The starting design is a nanobody (VHH) set against an SGNH/GDSL hydrolase family protein from a Cytophagales bacterium.

Target sequence: MIRLRLLLGCWLILNPTIAEPLRVLFVGNSLTYTHDLPGMLTQVAKAYGQEVDTECLCLPNYAVVDHLDFGPLEHKLLNEDWDYVVVQQGPSSQAEGFDLLLEAGEKIQAILASKDTQLVFFMVWPSRLYYHTFDGVVSHYGEAASACGADLVPVGIHWQDYQVEYDSWELYGPDGFHPSVAGSFLSVLCFIQFLWPTQDIRALAYFSYSKWVDKVTFQKIVKVVWEE

Starting nanobody: DVQLQESGGGSVQAGGSLTLSCTASGLTLDDPRMGWYRQAPGKERELIATIVIDDVIAYKDSVQGRFIITRDNTGDNTKSTVTLQMNRLKPEDTAVYYCNTREIYEGLITWGQGTRVTVSS

Structure prediction before any mutation:
């Protein structure tokens, strides 16, 4: 009788199980929901062969503590299974904004103590009018994430690098604060790099990104985002 | 640049009412998010009510149904006035009440000086 156990074992090893999509809860305001950044992440991830389900708990002008104080955030974190909760508020270049980031981060980590959910800070950008405050935005988001033991997606750093490299304001929409489609796309690639660190973000066909950015803009974005 | 003027604090018996007012002036952006916070002795400052553009209003559970925040929309756009009508006050509502503005475009938060509310049993 032929022993098929070795052949069957090789067959099972070569047939990977269907992995469940990552689940990411975005918690923020218009800097997140403009151009449907969470939905764009799902679509762009799929173009890279990756699966992520996203939901936005997003309200205009909310800080993260407002979602804790006035919404379903605690209930959702306790009663639903999320791989990541991504938090964003205003630029927070001032001490009060830093204190609110840290307070929210500490409270969310306490809620997550019995969960497998990871807290992530989405570092944003200041308006063009207040561009000189950018170092405060970077330091406060970075320091708050570090202090509460959260991960950080440093969108603001790559946003700043884009302006330095290209002398261009095209990541901003018409009001000089909310993102253009290109600004939201850059943010999505930062999240791709965070969620799948081995993904070469430069390796995407034109037809897969052309609905959001042209080829020149794509090449500019990946140059400042890709970390070798 | 942004100035906040708060008024309406004081002492009241339990079950009574007070109205707080906050005027933000020197605004450079469209209607900011305005909020009422309170800080009881020995406690952290807590957000209790907010109002934003498009009449997005939220309350902390401990004040829901007793406190009413409103905004005066009839002024010049460099000023914004909000009121907090506080009804059926409890001794637990004793605190210093602060108004603030949050200007999302600048990331700047401006605080009022605070107004004391004392509710005696």
């Amino acid at each position: 009788m032929i022993r098929l156990r070795l052949l069957l074992g090789c067959w099972l090893i070569l047939n990977p199980t269907i992995a469940e999509p990552l689940r990411v809860l975005f918690v923020g305001n218009s800097l997140t929901y403009t151009h449907d950044l969470p939905g764009m992440l799902t679509q762009v991830a799929k173009a890279y062969g990756q699966e992520v389900d996203t939901e936005c708990l997003c309200l205009p002008n909310y800080a993260v503590v407002d979602h804790l104080d006035f919404g379903p955030l605690e209930h959702k974190l306790l009663n639903e299974d999320w791989d990541y909760v991504v938090v964003q508020q205003g630029p927070s270049s001032q001490a009060e904004g830093f204190d609110l980031l840290l307070e929210a981060g500490e409270k969310i980590q306490a809620i997550l103590a019995s969960k497998d959910t990871q807290l992530v800070f989405f570092m944003v950008w200041p308006s063009r009018l207040y561009y000189h405050t950018f170092d405060g935005v970077v330091s406060h988001y970075g320091e708050a994430a570090s202090a509460c033991g959260a991960d950080l997606v440093p969108v603001g750093i790559h946003w700043q690098d884009y302006q330095v490299e290209y002398d261009s304001w095209e990541l901003y929409g018409p009001d000089g604060f909310h993102p253009s489609v290109a600004g939201s796309f850059l943010s999505v690639l930062c999240f791709i790099q965070f969620l799948w660190p081995t993904q070469d973000i430069r390796a995407l066909a034109y037809f897969s990104y052309s609905k959001w950015v042209d080829k020149v803009t794509f090449q500019k974005i990946v140059k400042v985002v890709w970390e070798e | 640049d942004v100035q906040l003027q708060e008024s309406g604090g004081g002492s009241v018996q339990a079950g009574g009412s007070l109205t707080l007012s906050c005027t933000a002036s020197g605004l450079t952006l469209d209607d900011p998010r305005m909020g009422w916070y309170r800080q009881a002795p020995g406690k952290e400052r807590e957000l209790i009510a907010t109002i934003v553009i498009d009449d997005v209003i939220a309350y902390k559970d401990s004040v829901q149904g007793r406190f009413i925040i409103t905004r005066d929309n009839t002024g010049d756009n460099t000023k914004s006035t909000v009121t907090l009508q506080m009804n059926r006050l409890k001794p637990e509502d004793t605190a210093v009440y602060y108004c603030n503005t949050r200007e999302i475009y600048e990331g700047l938060i401006t605080w009022g000086q605070g107004t004391r509310v004392t509710v005696s049993s």

Residues are numbered sequentially along each chain, not by an antibody scheme. The binder's framework Leu47 and CDR2 Thr50 and Ala58 gather around target Phe70, while its Val52 and Val56 meet target Asn61 and Pro60. Binder Arg33 (CDR1) and Arg102 (CDR3) form salt bridges with target Asp66. Further along CDR3, Ile104, Tyr105, Leu108 and Ile109 rest against target Asn61, Phe177, Gln94 and Glu96, respectively.

All structures and binding outcomes here are predictions, with no affinity measurements behind them. Each step mutates the reference, the best binder so far.

Step 1 makes Gly107Phe in CDR3, which is predicted to stabilize the complex greatly. Glycine has no steady contact, whereas the ring lies among target Ala63, Gln89, Gly90, Ser92, Gly97 and Leu100, probably filling vacant space. Binder Arg102 also gains a hydrogen bond to target Asn61, and binder Tyr105 reaches target Tyr130. This becomes the reference.

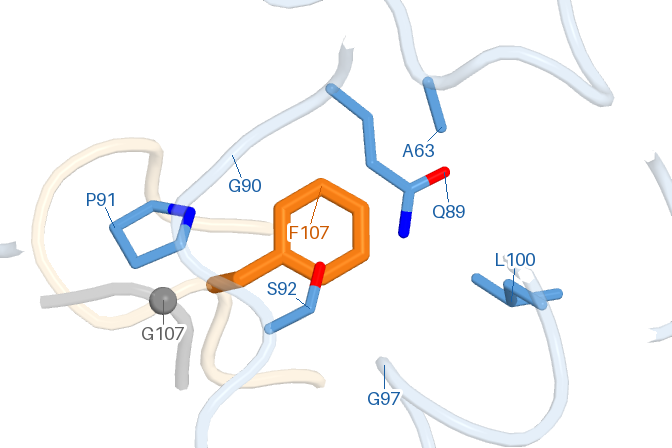
Gly107Phe near target Ala63, Gln89, Gly90 and Leu100, with the old residue gray, the new side chain orange and target residues blue. The close-ups each come from a single predicted structure, whose polar contacts are dashed; a bond that most other predictions lack is treated as absent in the text.

Step 2 combines Ala58Val, Tyr105Ala and Ile109Ala, and strong destabilization is predicted. The mutant has no reliable docking, so its contacts are unknown. Alanines would remove much of the surface facing target Ser127, Tyr130, Phe177 and Glu96, while valine adds bulk beside target Phe70. Any of these could be responsible, and none is kept.

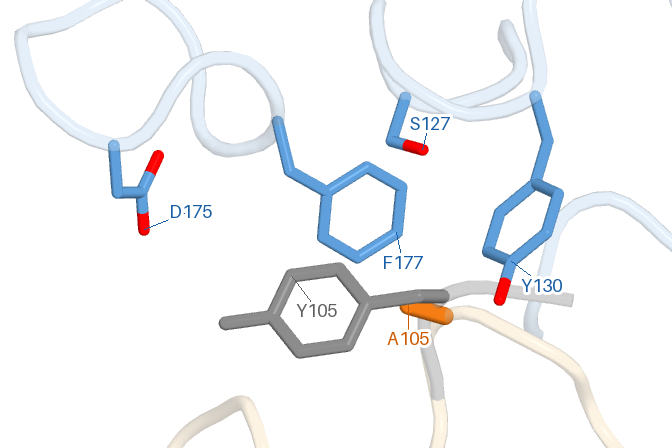
Tyr105Ala beside target Ser127, Tyr130 and Phe177.

Step 3 pairs Val56Thr with Phe107Val and is predicted to destabilize the complex severely. No dependable binding mode emerges. Valine may be too short for the space Phe107 fills, although threonine also adds polarity near target Leu59 and Pro60. The reference stands.

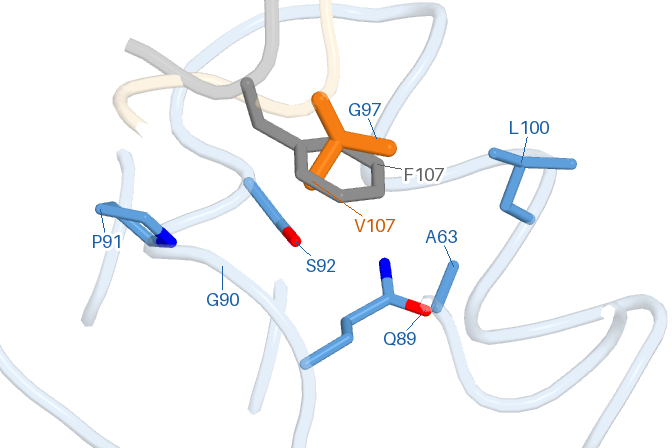
Phe107Val near target Ala63, Gln89, Gly90 and Leu100.

Step 4 introduces Thr28Asp in CDR1 and Ile104Glu in CDR3, together predicted to stabilize the complex. Asp28 hydrogen-bonds to target Tyr130, where threonine had no lasting contact. Glu104 preserves isoleucine's contacts with target Asn61 and Phe177 and adds hydrogen bonds to target Ser30 and His178. Both carboxylates find donors, a plausible source of the gain, and both are carried forward.

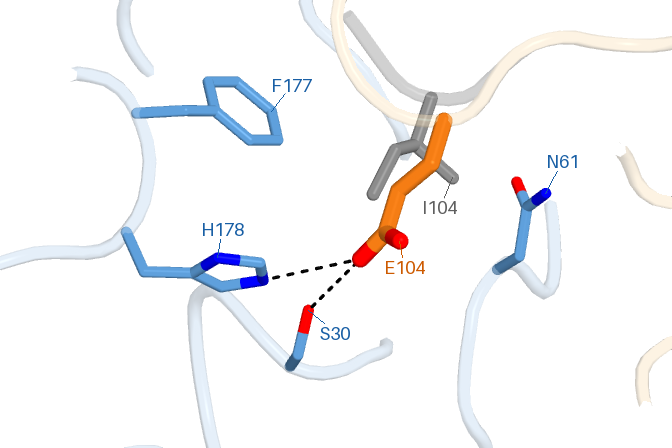
Ile104Glu among target Ser30, Asn61, Phe177 and His178.

Step 5 tests Val56Asn and Ile109Val, with a large predicted loss of stability. Val109 still meets target Glu96, but Asn56 leaves target Pro60 and only grazes Leu59. Binder Val52 loses Pro60 too. Poorer nonpolar cover of the proline may outweigh new contacts with target Asp69 and Ala63, though the mutations are not separated. Both are dropped.

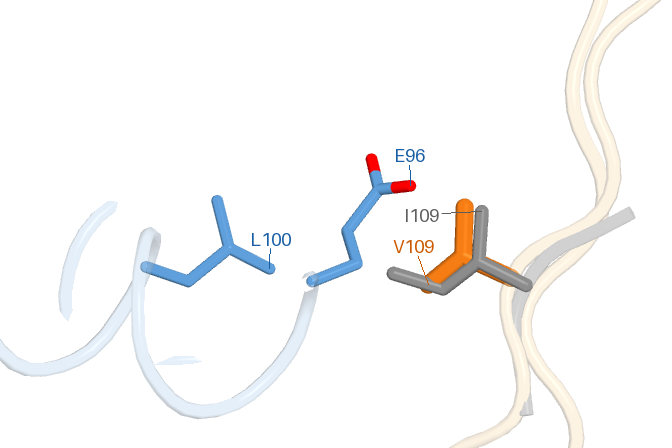
Ile109Val beside target Glu96 and Leu100.

In step 6, Ala58Phe alone is predicted to destabilize the complex sharply. The ring contacts target Phe70, as alanine does. Elsewhere, binder Ile53 gains target Pro60 as Val52 loses it, and binder Asp28 loses its bond to target Tyr130. Such distant changes suggest that the bulk shifts the whole nanobody. Ala58 stays.

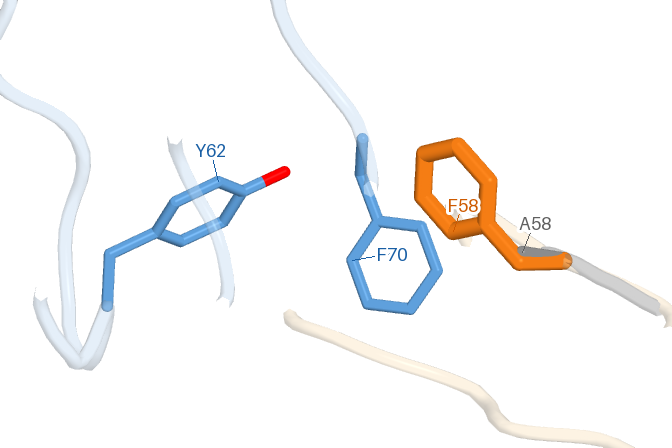
Ala58Phe near target Tyr62 and Phe70, with the old binder overlaid on the new pose.

Step 7 brings Glu106Leu and Ile109Ser to CDR3, and the prediction is a more stable complex. Leu106 keeps the contact with target Tyr130 and adds Gln94. Ser109 replaces simple contact with target Glu96 by backbone and side-chain hydrogen bonds, a natural use of a hydroxyl beside a carboxylate. Binder Tyr105 gains target Leu129, while Glu104 loses its bonds to target Ser30 and His178, and Phe107 loses target Ser92. The pair enters the reference.

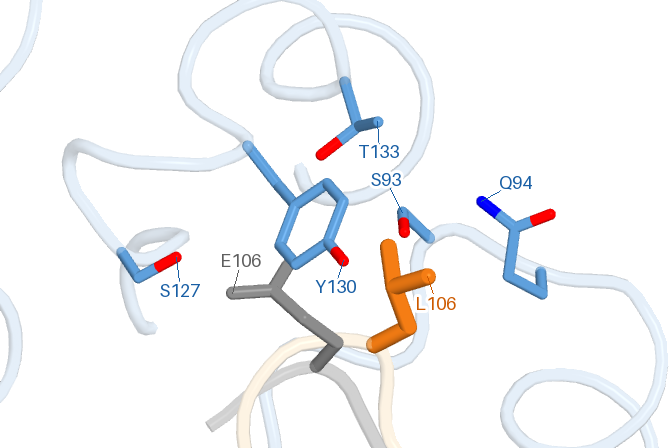
Glu106Leu near target Gln94 and Tyr130.

Step 8, Tyr105Val with Leu106Phe, leaves predicted stability essentially unchanged. Val105 holds target Tyr130 and Phe177 but gives up Ser127 and Leu129, while Phe106 has the same partners as leucine. Binder Glu104 recovers its bonds to target Ser30 and His178, and Phe107 touches target Pro91, perhaps offsetting the loss. The reference is retained.

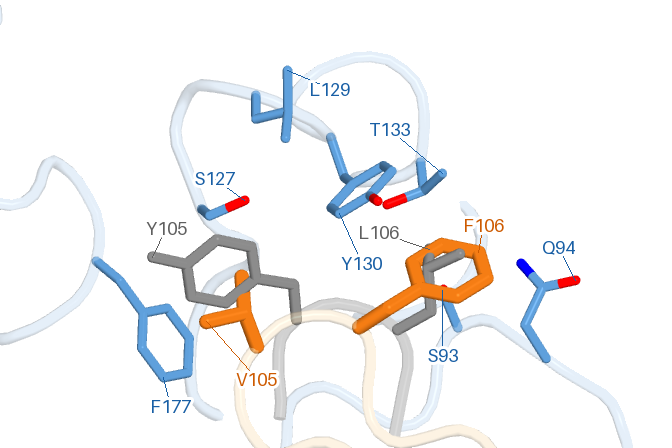
Tyr105Val and Leu106Phe near target Gln94, Leu129, Tyr130 and Phe177.

Step 9 combines Val56Ile, Tyr105Phe and Phe107Leu, which are predicted to stabilize the complex. Ile56 stays on target Pro60 but leaves Leu59. Phe105 keeps all of tyrosine's partners, so the hydroxyl appears dispensable. Leu107 retains target Gln89 and Gly90 while losing Ala63 and Leu100. The mutated residues' own contacts do not explain the gain. It may come from binder Ile53, which now meets target Pro60 and hydrogen-bonds through the backbone to Asn61. All three mutations are kept.

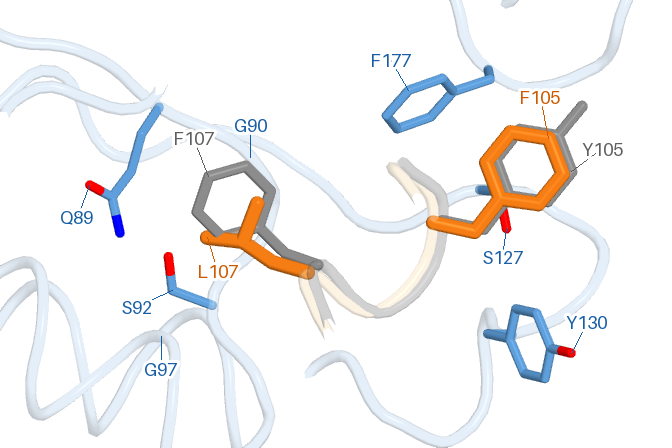
Phe107Leu and Tyr105Phe near target Gln89, Gly90, Tyr130 and Phe177.

Step 10 makes Pro32Thr, Ile53Ser and Ala58Phe, and a much less stable complex is predicted. Thr32 merely brushes target Asn61, and Phe58 meets target Asp69 as well as Phe70. Ser53 loses isoleucine's hold on target Pro60 and Asn61, while binder Val52 and Arg102 also let go of Asn61. A new bond there from binder Asp31 apparently cannot compensate. The reference remains.

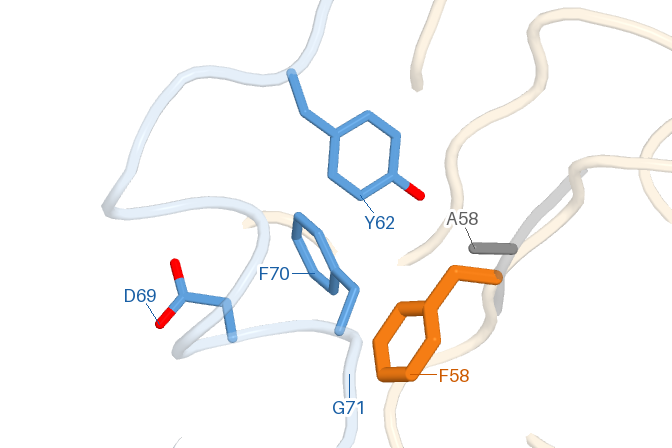
Ala58Phe near target Tyr62, Asp69 and Phe70.

Step 11 applies only Pro32Thr and Ala58Phe, which are predicted to destabilize the complex. Like proline, Thr32 makes no steady contact. Phe58 trades target Phe70 for Leu59 and Tyr62, and binder Phe105 loses target Ser127. The penalty is milder than in step 10, suggesting that Ile53 matters. Neither mutation is adopted.

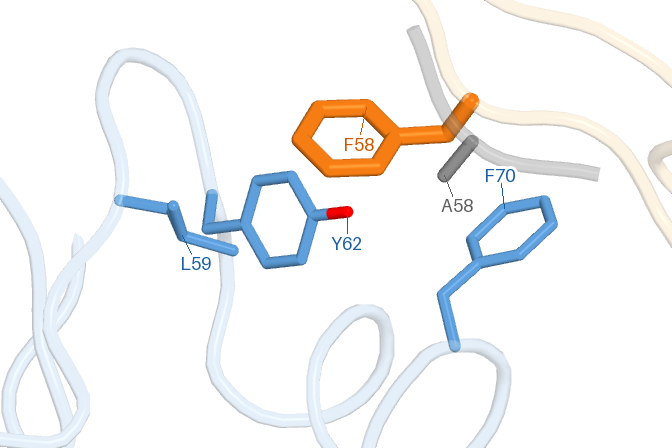
Ala58Phe among target Leu59, Tyr62 and Phe70.

With Glu104Met and Leu107Phe in step 12, predicted stability falls. Met104 touches target Asn61 and Phe177, and Phe107 regains target Ala63. However, glutamate's hydrogen bond to Asn61 disappears, along with those from binder Ile53 and Arg102. The added nonpolar contact seems a poor exchange for this network, and the reference is unchanged.

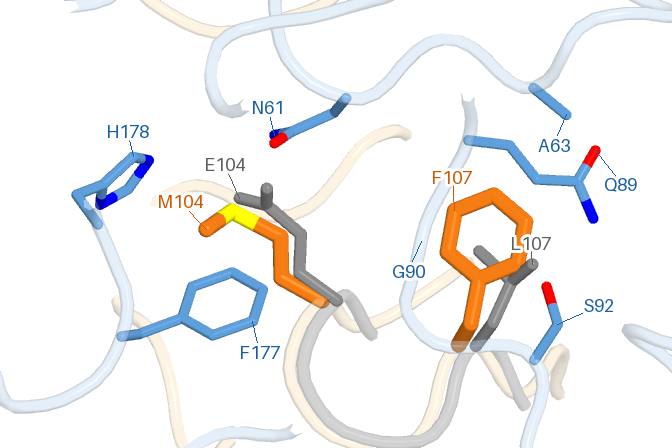
Leu107Phe and Glu104Met near target Asn61, Ala63, Gln89 and Phe177.

Step 13 changes CDR2 through Ile53Glu and Ala58Asn, with destabilization predicted. Asn58 keeps target Phe70 and adds a hydrogen bond to Tyr62. Glu53 still touches target Pro60 but loses Asn61, as does binder Val52, and the bonds to Asn61 from binder Arg102 and Glu104 vanish. That loosening probably outweighs the new bond. Both mutations are discarded.

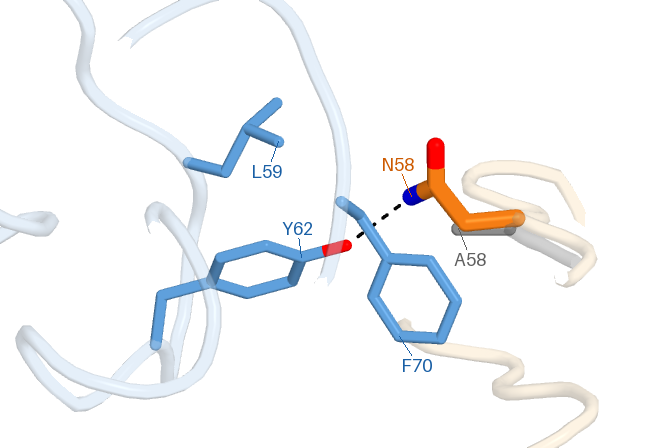
Ala58Asn near target Leu59, Tyr62 and Phe70.

Step 14, Arg102Phe with Ser109His, is predicted to destabilize the complex heavily. The mutant cannot be placed with any certainty. Phenylalanine can replace neither arginine's salt bridge to target Asp66 nor its bond to the Asn61 backbone, and histidine may not fit where serine binds target Glu96. Neither is kept.

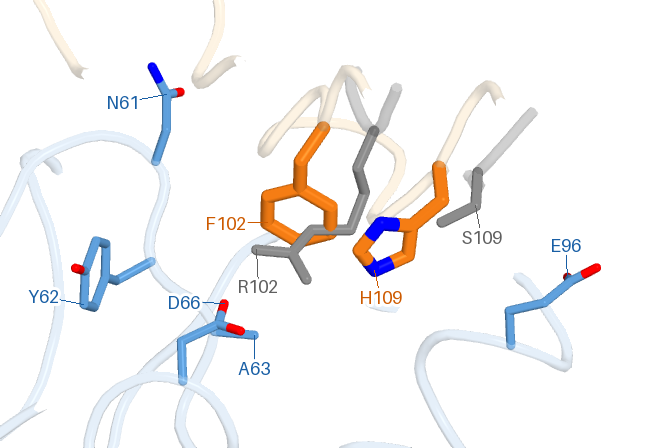
Arg102Phe and Ser109His near target Asn61, Asp66 and Glu96.

Step 15 makes Ile56Phe and Glu104Val, lowering predicted stability. Phe56 covers target Leu59 and Pro60, and Val104 touches target Asn61 and Phe177. Yet valine cannot reproduce glutamate's hydrogen bond, and binder Arg33's contact and Ile53's bond with Asn61 are lost. Binder Asp31 gains a bond there, apparently not enough. The reference holds.

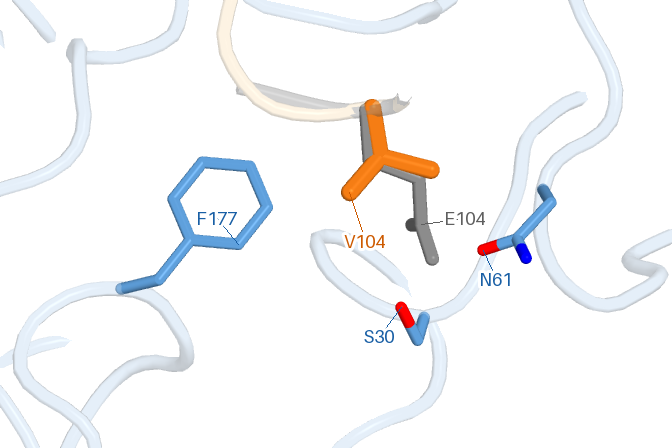
Glu104Val near target Ser30, Asn61 and Phe177.

The best design is the one from step 9, predicted to form a far more stable complex than the start, with a confidently modelled interface. It carries Thr28Asp, Val56Ile, Ile104Glu, Tyr105Phe, Glu106Leu, Gly107Leu and Ile109Ser.

Final nanobody: DVQLQESGGGSVQAGGSLTLSCTASGLDLDDPRMGWYRQAPGKERELIATIVIDDIIAYKDSVQGRFIITRDNTGDNTKSTVTLQMNRLKPEDTAVYYCNTREEFLLLSTWGQGTRVTVSS

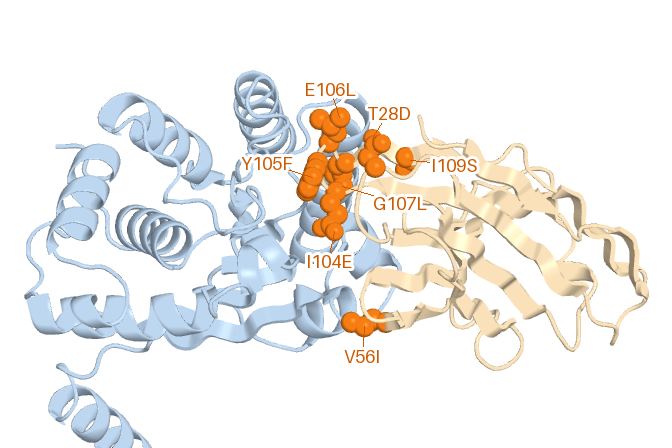
The final complex, with the target pale blue, the binder pale orange and side chains that differ from the start as orange spheres.

The predictions favor a binder that surrounds target Asn61 with hydrogen bonds, here from Glu104, Arg102 and the Ile53 backbone. Target Asp66 and Asp69 pair with positive side chains, Arg33 and Arg102 for the first and Lys60 for the second. Target Pro60 suits aliphatic residues at binder positions 53 and 56, and target Phe70 suits a small residue at 58, alongside Leu47 and Thr50.

In CDR3, the favored pattern is a substantial hydrophobic side chain at 107, leucine or phenylalanine, against target Gln89 and Gly90. Nonpolar residues at 105 and 106 cover the surface around target Tyr130, and serine at 109 bonds to target Glu96.

The clearest thing to avoid is phenylalanine at 58. With less certainty, since these mutations come in combinations, the predictions also disfavor polar residues at 53 or 56, alanine at 105, valine at 107, and nonpolar replacements for Arg102 or Glu104.